Target, asparaginase: MSFFYFINQLEKQNETYSEVQMKKIMILSTGGTISAYHENRLDFRNYQSGYYSGDYILEQIPEVHQYVDVDVEQIANLSSTLINTEHWLILREKINTYLNKDHYDGVVITHGTNTIEETAYFLNLTVNTNKPIVITGAQRPLSALSSDAPINLLNAVKVAASDTSYGKGVLVVLNDQISGARAVTKTNTYRLETFQSIEQGYLGFIDPDDKIVFYQSPVRKHTYLSEFSIMKFKKLPEVDIVYSYAGANGKVIRSLIESGVKGIVVAGTGAGRCSYEEEKALEEAAKQGIKIVMSSRYGNGRVVPLEKYDYLNVITADNLPPHKARILLMVALAKYNEQDRIQDVFHIY

Starting design, an 84-residue minibinder: MAEVELKEDEDDDLINLILYINVNEGDNAEDLVDEAVEEEFDSIEIEDGELYLYRGGHRYLVKDVSAERVGDKRTYFAILERVD

Predicted complex (target, then binder):
Amino acid sequence: MSFFYFINQLEKQNETYSEVQMKKIMILSTGGTISAYHENRLDFRNYQSGYYSGDYILEQIPEVHQYVDVDVEQIANLSSTLINTEHWLILREKINTYLNKDHYDGVVITHGTNTIEETAYFLNLTVNTNKPIVITGAQRPLSALSSDAPINLLNAVKVAASDTSYGKGVLVVLNDQISGARAVTKTNTYRLETFQSIEQGYLGFIDPDDKIVFYQSPVRKHTYLSEFSIMKFKKLPEVDIVYSYAGANGKVIRSLIESGVKGIVVAGTGAGRCSYEEEKALEEAAKQGIKIVMSSRYGNGRVVPLEKYDYLNVITADNLPPHKARILLMVALAKYNEQDRIQDVFHIY
Amino acid sequence: MAEVELKEDEDDDLINLILYINVNEGDNAEDLVDEAVEEEFDSIEIEDGELYLYRGGHRYLVKDVSAERVGDKRTYFAILERVD
């Protein structure tokens, strides 16, 4: 019996089993507005984030059981302003365990929207599976009159249970829209359609006929295709962001050098430029071995090499906004020290 | 054509096996895949319905096989877990 024949027989057996039995989904609850409460159902601003447990949220949506077998684990119950890189490493480990050892068919993460795209992109780079991973949240608290929390969670579960979601990396699902973790950006403080992929578009949608329809797939490497997916992380290298503006000086950059960061991302003006005084401070950072990534404070459009910065050995962020460039640099620095290798990472991922 | 990519951890505990298959007219996908795998692994064993691959003096259980198909391209992903 050949290797190919055996794998094909195993794949056919798994397809038949999946069609007969409901998918098994793990919900990893972390908090956010999706878990929030205010006694006034019209209060969309003063709510207490991380009030309800994941079990309670699931109880409000009994319809979930029509689609999947579901379990819930409470990882945290926090505003995403309190989620940090240690939580990211815990989520990574939990997802790998549930999908690869405990044989769940997919994972859903509930998360506050403030930093959801950072958690999503980190997991997109580092989790070792081709099974669906969906992250969601809400713009309105669960207690709100017209909360988006219940439908966002239901849709996230449907996407996680869909065979068409395999191999697409981490998916951000809110407002009936399916976004890739690399491309999506929160663009509005209150509006439901806040998650946009302006230049790249959504990957797919959830429509009222319960079909999960994808129109495209990510082209950049992610998850099981990522070189970072099998790495053992203890602690991520520190990387910070400096925001450039008219008249910016080098003080912030010099403070970062003194703090011992391993990388600096510049949220630059135009197509990835900074002030003269910032450039001089960046030269000081480069001489100390600190890696510099030029990004744009505008969040769209590629940053490509400029001859004037060649002497700094900067890395260009492609079209990654500064906060995503920070994540990719942290992950890249865990493996590489050479500028040309790190630049390749920014072209691959 | 068929191409095998292996990603190994530092402790030889896990191998990610990724098979890229582009089936052109006249290709035998089984032969292409089996030849590519045989270049990277010492032997193949089936025991009690499980598939084992041998590499570098270690025995690995094939787990979590999954596939994605886009047009003429197929990608198989398997996690190989050391068991010796």
């Amino acid at each position: 019996m050949s290797f190919f024949y055996f794998i094909n027989q195993l794949e056919k057996q798994n397809e038949t089993y999946s069609e007969v039995q409901m998918k098994k989904i793990m919900i990893l609850s972390t908090g956010g507005t999706i878990s929030a409460y205010h006694e006034n159902r019209l209060d969309f601003r003063n709510y207490q984030s991380g009030y309800y447990s994941g079990d309670y949220i699931l109880e409000q949506i009994p319809e979930v059981h029509q689609y999947v077998d579901v379990d819930v684990e409470q990882i945290a119950n926090l505003s995403s302003t309190l989620i940090n890189t240690e939580h990211w490493l815990i989520l990574r480990e939990k997802i790998n365990t549930y999908l690869n050892k405990d044989h769940y068919d997919g994972v859903v993460i509930t998360h506050g929207t403030n930093t959801i795209e950072e958690t999503a992109y980190f997991l997109n780079l580092t989790v070792n599976t081709n099974k669906p991973i969906v992250i969601t949240g809400a713009q309105r608290p669960l207690s709100a009159l017209s909360s988006d929390a219940p439908i966002n969670l239901l849709n996230a579960v449907k996407v996680a249970a869909s065979d068409t979601s395999y191999g697409k990396g981490v998916l951000v699902v809110l407002n009936d829209q399916i976004s890739g973790a690399r491309a999506v950006t929160k663009t509005n403080t209150y509006r439901l359609e806040t998650f946009q992929s302006i230049e790249q578009g959504y990957l797919g949608f959830i429509d009222p006929d319960d079909k999960i329809v994808f129109y495209q797939s990510p082209v950049r490497k992610h998850t099981y295709l990522s070189e970072f997916s099998i790495m053992k992380f203890k602690k991520l290298p520190e990387v910070d962001i400096v925001y450039s503006y008219a008249g910016a000086n080098g003080k912030v950059i010099r403070s970062l050098i003194e703090s011992g960061v391993k990388g600096i991302v510049v949220a630059g003006t135009g197509a990835g430029r900074c002030s003269y005084e910032e450039e001089k401070a960046l030269e000081e950072a480069a001489k100390q071995g600190i890696k510099i990534v030029m990004s744009s404070r505008y969040g769209n459009g590629r940053v490509v090499p400029l001859e004037k910065y060649d002497y700094l050995n900067v890395i260009t962020a492609d079209n990654l906004p500064p906060h995503k460039a920070r994540i990719l640099l942290m992950v890249a620095l865990a493996k590489y020290n050479e500028q040309d290798r790190i630049q390749d990472v920014f072209h691959i991922y | 054509m068929a191409e095998v990519e292996l990603k190994e951890d530092e402790d030889d505990d896990l191998i990610n096996l990724i098979l890229y298959i582009n089936v052109n007219e006249g290709d035998n996908a089984e032969d292409l895949v089996d030849e590519a795998v045989e270049e990277e692994f010492d032997s193949i064993e089936i025991e009690d319905g499980e598939l084992y691959l041998y590499r570098g003096g270690h025995r690995y259980l094939v787990k979590d096989v999954s596939a994605e198909r886009v047009g003429d391209k197929r990608t198989y992903f398997a996690i190989l877990e050391r068991v010796d």

Every structure and binding effect described here comes from structure-based prediction; none has been measured.

### Round 1: N16T/D64M/S66N/Y76F

Variant N16T/D64M/S66N/Y76F, scored against the target: about the same predicted affinity, so the parent stays as it is. On strand 2, Asn16 hydrogen-bonds to the target's Asn128 and packs against its Ile230; Thr16 keeps only the hydrogen bond. In a loop, Asp64 forms a salt bridge with the target's Lys131, while Met64 rests against that lysine and Asn100. On strand 6, Asn66 keeps Ser66's hydrogen bond to the target's Asn130 and adds packing on Asn130 and Lys131. On strand 7, Phe76 still packs on the target's Ile7, as Tyr76 does. The new packing may offset the lost charge pair, though the four changes can't be separated.

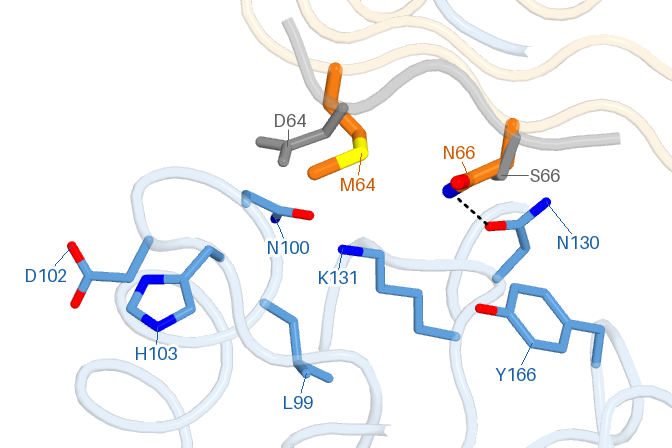
Close-up of D64M and S66N, with the old side chains in gray, the new ones in orange and the target's residues, including Asn100, Asn130 and Lys131, in blue. Here and below, any dashes link polar atoms that lie close in one sampled model; the discussion ignores those that don't recur across predictions.

### Round 2: F77Y

Note on F77Y: it is predicted to weaken affinity for the target, and the parent is kept. Phe77, on strand 7, packs against the target's Thr129, Asn130 and Tyr224. Tyrosine keeps the aromatic ring but adds a polar hydroxyl. The model doesn't settle on a reliable placement for this variant, so its new contacts can't be read. One plausible reason for the loss is that the extra polar group fits poorly where phenylalanine is packed.

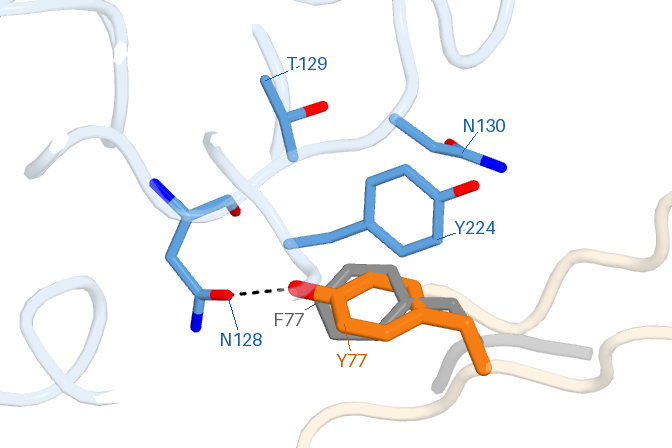
Close-up of F77Y beside the target's Asn128, Thr129, Asn130 and Tyr224.

### Round 3: K7Q/D31E/S66F/A78V

K7Q/D31E/S66F/A78V against the target: unfavorable, by prediction, and the parent carries on unchanged. Lys7, on strand 1, hydrogen-bonds to the backbone of the target's Leu225 and packs on Ser226 and Glu227. Ser66 hydrogen-bonds to the target's Asn130, a bond that phenylalanine's side chain cannot make. Asp31, on helix 1, and Ala78, on strand 7, have no steady contact with the target. The variant's pose is too uncertain to show what replaces these contacts. Gln7 lacks lysine's positive charge near the target's Glu227, which may contribute, but no single change can be blamed.

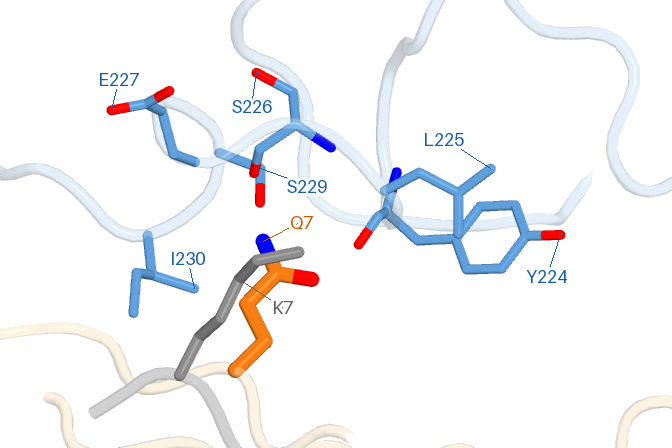
Close-up of K7Q, with the variant laid onto the earlier design's pose, near the target's Leu225, Ser226 and Glu227.

### Round 4: L19A/I44M/S66T/I79L

It is L19A/I44M/S66T/I79L whose consequences are reported here: binding is predicted to hold at about the same level, and the parent is retained. Residue 19, on strand 2, has no steady target contact as either leucine or alanine. On strand 3, Ile44 only grazes the target's Phe3, whereas Met44 packs on Ser2 and Phe3. Thr66 keeps the hydrogen bond to the target's Asn130 and adds packing on Tyr166. Leu79, on strand 7, packs on the target's Asn100 just as Ile79 does. Elsewhere, Glu30 loses a hydrogen bond to the target's Ser2. The even result may reflect how much of the original contact survives.

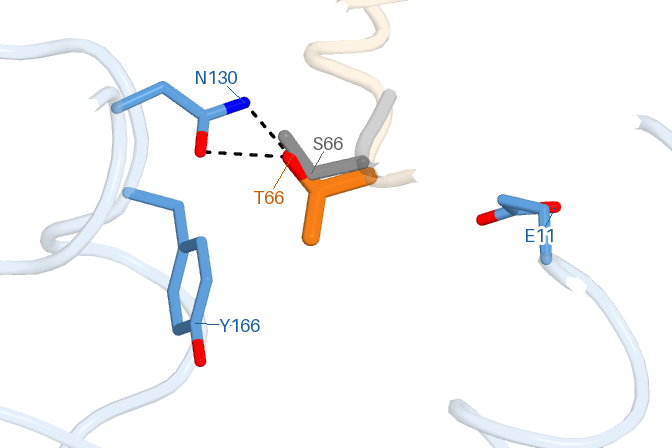
Close-up of S66T with the target's Glu11, Asn130 and Tyr166.

### Round 5: D11F/D64E/A67L/E68K

What D11F/D64E/A67L/E68K does to binding, according to the prediction, is weaken it; the parent remains. Asp11, in a loop, forms a salt bridge with the target's Lys232. Asp64 pairs in the same way with the target's Lys131, and glutamate preserves that negative charge. On strand 6, Ala67 lies at the edge of contact with the target's Glu11, and Glu68 makes only slight contact with Tyr166 and Tyr224. The variant has no dependable modelled pose. Uncharged Phe11 cannot keep the salt bridge to Lys232, a likely cost, but the larger Leu67 and the reversed charge at Lys68 arrive at the same time.

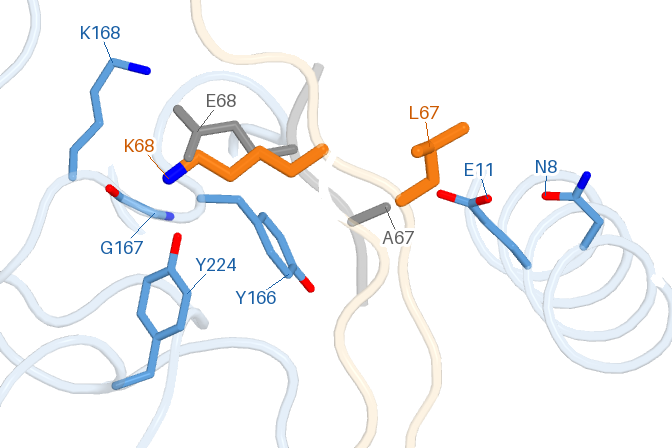
Close-up of E68K and A67L, with the variant laid onto the earlier design's pose, near the target's Glu11, Tyr166 and Tyr224.

### Round 6: E30G

For the E30G variant, the predicted strength of binding shrinks, and the parent stays in place. Glu30, on helix 1, hydrogen-bonds to the target's Ser2 and packs on Ser2 and Phe4. The variant's own interface is not modelled with confidence. Since glycine has no side chain, the simplest inference is that nothing remains at this position to make those contacts.

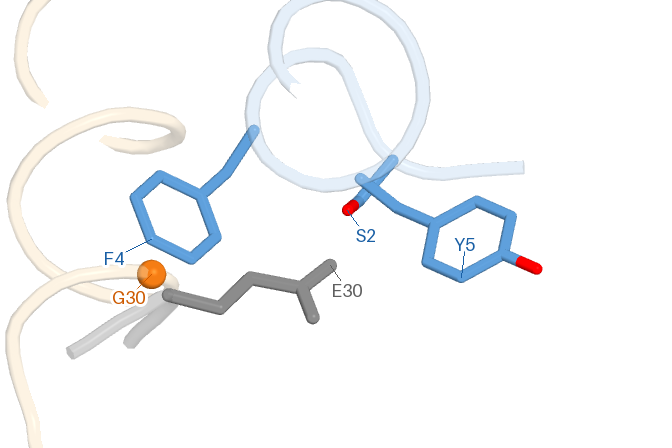
Close-up of E30G beside the target's Ser2, Phe4 and Tyr5.

### Round 7: D34N

Variant D34N, scored against the target: no clear change in predicted affinity, and the parent is not replaced. Asp34, on helix 1, hydrogen-bonds to the target's Ser2 and to the backbone of Phe3 and Phe4, and also packs on Ser2. Asn34 keeps the bonds to Ser2 and the Phe4 backbone but loses the other contacts. Asparagine is similar in size and still polar, which suggests that the negative charge itself matters little here.

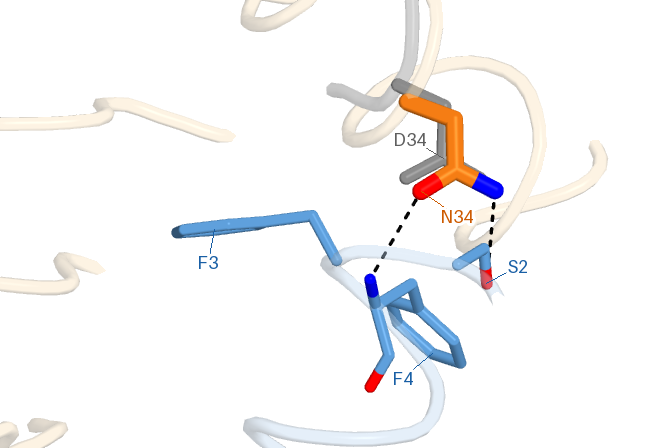
Close-up of D34N with the target's Ser2, Phe3 and Phe4.

### Round 8: D27E/D64N/V65A/S66F

Note on D27E/D64N/V65A/S66F: the set is predicted to improve affinity for the target, and it becomes the new parent. Residue 27, in a loop, has no steady target contact before or after. Asn64 trades the salt bridge with the target's Lys131 for a hydrogen bond to Asn100. Val65 packs on the target's Ile7 and Leu10, while the smaller Ala65 only skims them. Phe66 gives up Ser66's hydrogen bond to the target's Asn130 and packs on Asn130 and Tyr224 instead. That aromatic surface may help, but S66F also appears in round 3's weaker set, so its own effect is unresolved.

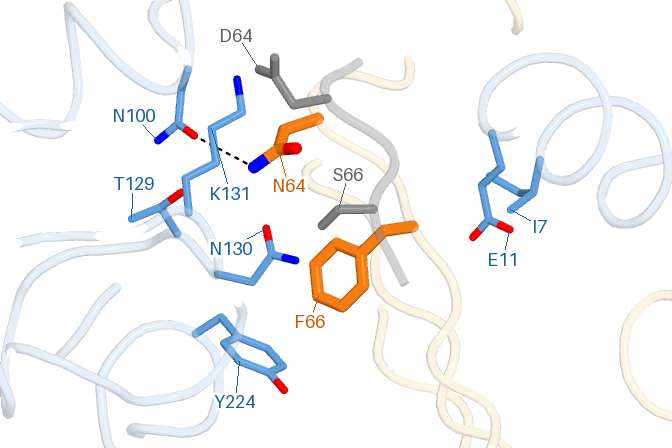
Close-up of D64N and S66F with the target's Asn100, Asn130, Lys131 and Tyr224.

### Round 9: K7M/D34Y/A65I/A67R

K7M/D34Y/A65I/A67R against the target: strongly unfavorable in the prediction, so the parent is kept. Lys7 hydrogen-bonds to the backbone of the target's Leu225 and packs on Glu227, although it also sits near the like-charged Lys221. Asp34 holds the target's Ser2 and the backbone of Phe3 and Phe4. Ala65 makes only faint contact, and Ala67 hydrogen-bonds to the target's Glu11 through its own backbone. No trustworthy pose emerges for the variant. Met7 cannot replace lysine's charged hydrogen bond, which may be part of the large loss; the shares of the other three changes are unknown.

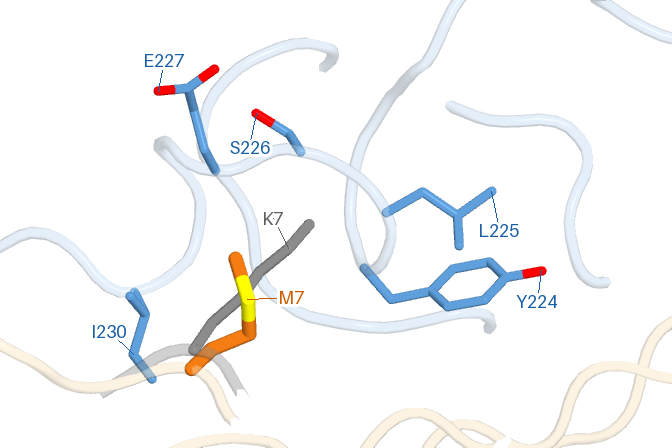
Close-up of K7M, with the variant laid onto the earlier design's pose, near the target's Leu225, Ser226 and Glu227.

### Round 10: D34N

It is D34N, now on the round 8 parent, whose consequences are reported here: predicted binding holds about level, and the parent does not change. Asn34 again keeps the hydrogen bonds to the target's Ser2 and the backbone of Phe4, and again loses the one to the backbone of Phe3. The likely reading is the same as before: a polar side chain of this size is enough.

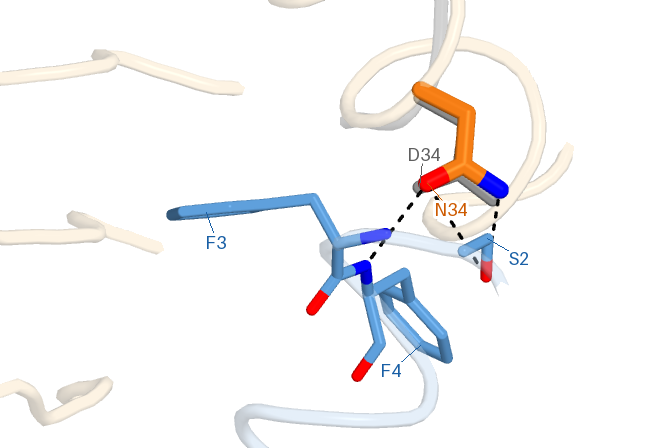
Close-up of D34N, on the round 8 parent, with the target's Ser2, Phe3 and Phe4.

### Round 11: I46Y

What I46Y does to binding is strengthen it by a large margin, according to the prediction, and the variant becomes the new parent. Residue 46, on strand 3, packs on the target's Met1 and Phe6 both as isoleucine and as tyrosine. Tyrosine's larger, aromatic side chain may offer them more surface. Elsewhere, the binder's Glu5 gains a salt bridge with the target's Lys221, while Asn64 loses its hydrogen bond to Asn100 and Glu81 its salt bridge with Lys101. The contacts alone don't fully explain so large a gain.

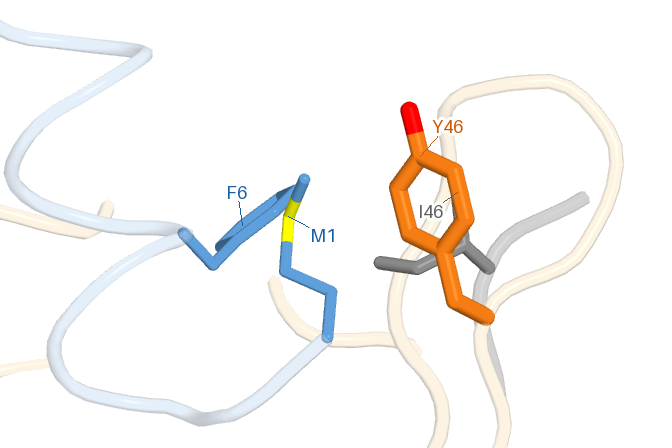
Close-up of I46Y beside the target's Met1 and Phe6.

### Round 12: A67S

For the A67S variant, the predicted strength of binding grows, and the change is carried forward in a new parent. Ala67, on strand 6, has only marginal contact with the target's Ile7 and Glu11. Ser67 hydrogen-bonds to Glu11 through both its backbone and its side chain. Meanwhile, the binder's Arg74 loses a salt bridge with the same glutamate. The added side-chain hydrogen bond is the likeliest source of the gain, since alanine has no group that could make it.

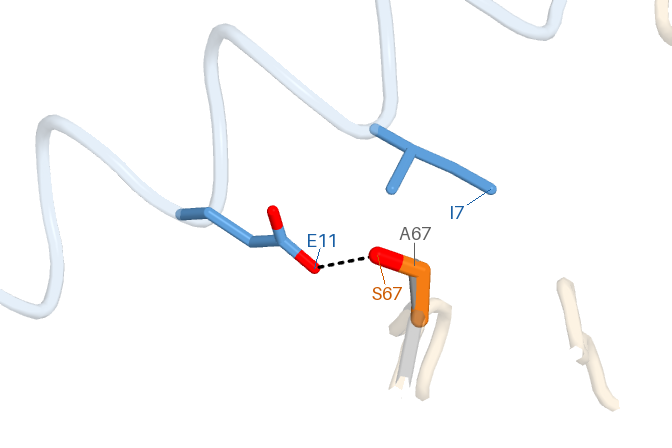
Close-up of A67S with the target's Ile7 and Glu11.

### Round 13: Y46I

Variant Y46I, scored against the target: a large loss in predicted affinity, and the parent keeps Tyr46. This reverses the change of round 11. Ile46 still packs on the target's Met1 but no longer on Phe6. Elsewhere, Glu5 loses its salt bridge with the target's Lys221, while Asn64 regains its hydrogen bond to Asn100. With both directions tested, the inference that the larger aromatic side chain suits this spot becomes firmer.

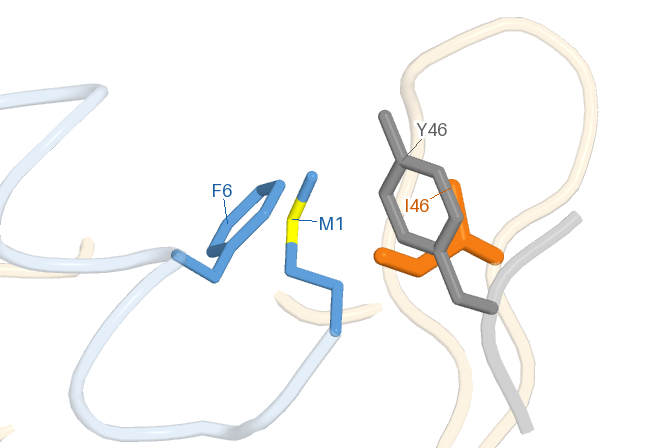
Close-up of Y46I beside the target's Met1 and Phe6.

### Round 14: D34N

Note on D34N, now on the round 12 parent: it is predicted to leave affinity for the target about as it is, and the parent stands. The hydrogen bonds to the target's Ser2 and the backbone of Phe4 remain, and the one to the backbone of Phe3 is lost. On three different parents, then, the lost bond makes no clear difference, perhaps because the remaining two do most of the work.

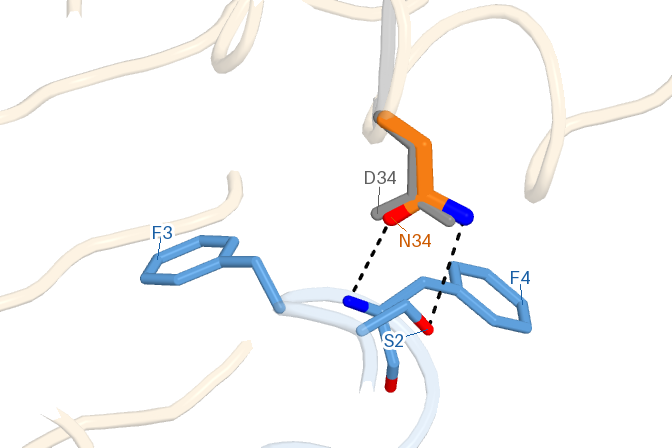
Close-up of D34N, on the round 12 parent, with the target's Ser2, Phe3 and Phe4.

### Round 15: L17E

L17E against the target: strongly unfavorable, the prediction says, and the parent is unchanged. Leu17, on strand 2, packs on the target's Phe3. The model gives no reliable pose for the glutamate variant. A charged side chain is a poor match for a greasy aromatic one, which probably accounts for much of the loss.

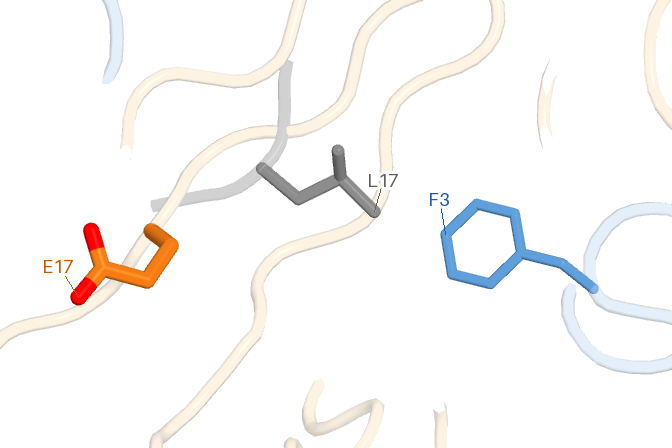
Close-up of L17E, with the variant laid onto the earlier design's pose, near the target's Phe3.

### What this target wants from a binder

The best design overall is the parent set in round 12. It carries D27E, I46Y, D64N, V65A, S66F and A67S, and its predicted binding is far stronger than the starting design's.

Final design: MAEVELKEDEDDDLINLILYINVNEGENAEDLVDEAVEEEFDSIEYEDGELYLYRGGHRYLVKNAFSERVGDKRTYFAILERVD

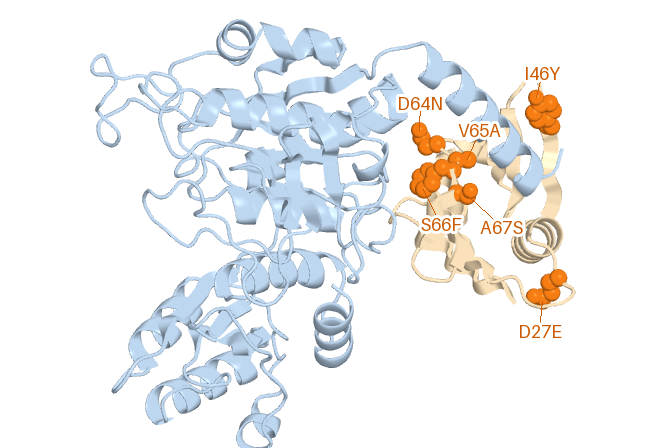
The whole final complex, with the target in pale blue, the binder in pale orange and the side chains that differ from the start as orange spheres.

The predictions favor a binder that covers the target's greasy first helix, especially Phe3, Phe4 and Phe6. Position 46 has the clearest evidence: a large aromatic side chain is favored over isoleucine in both directions. Position 17 needs a greasy side chain against Phe3, and a negative charge there is to be avoided. Val33 and Val37 also pack on Phe3 in the final model, though neither is tested by a change.

Around that greasy patch, polar contacts matter. Position 34 accepts aspartate or asparagine, while tyrosine appears only in a losing set. Position 30 needs a real side chain, not glycine. Position 67 favors a small side chain that can hydrogen-bond to Glu11; leucine and arginine there appear only in losing sets.

At the other end of the interface, keeping Lys7 is prudent, since both sets that replace it lose, though neither isolates it. Asp9, Asp11 and Asp13 all pair with the target's Lys232 in the final model, which supports keeping acids there; only Asp11 is ever replaced, and only within a losing set. Phe77 is better left without tyrosine's hydroxyl.

Positions 64 and 66 are more open. Asn64 and Phe66 belong to the winning set of round 8, but other side chains at both positions hold level in mixed sets, and Phe66 also appears in a losing one. Their separate contributions remain unknown.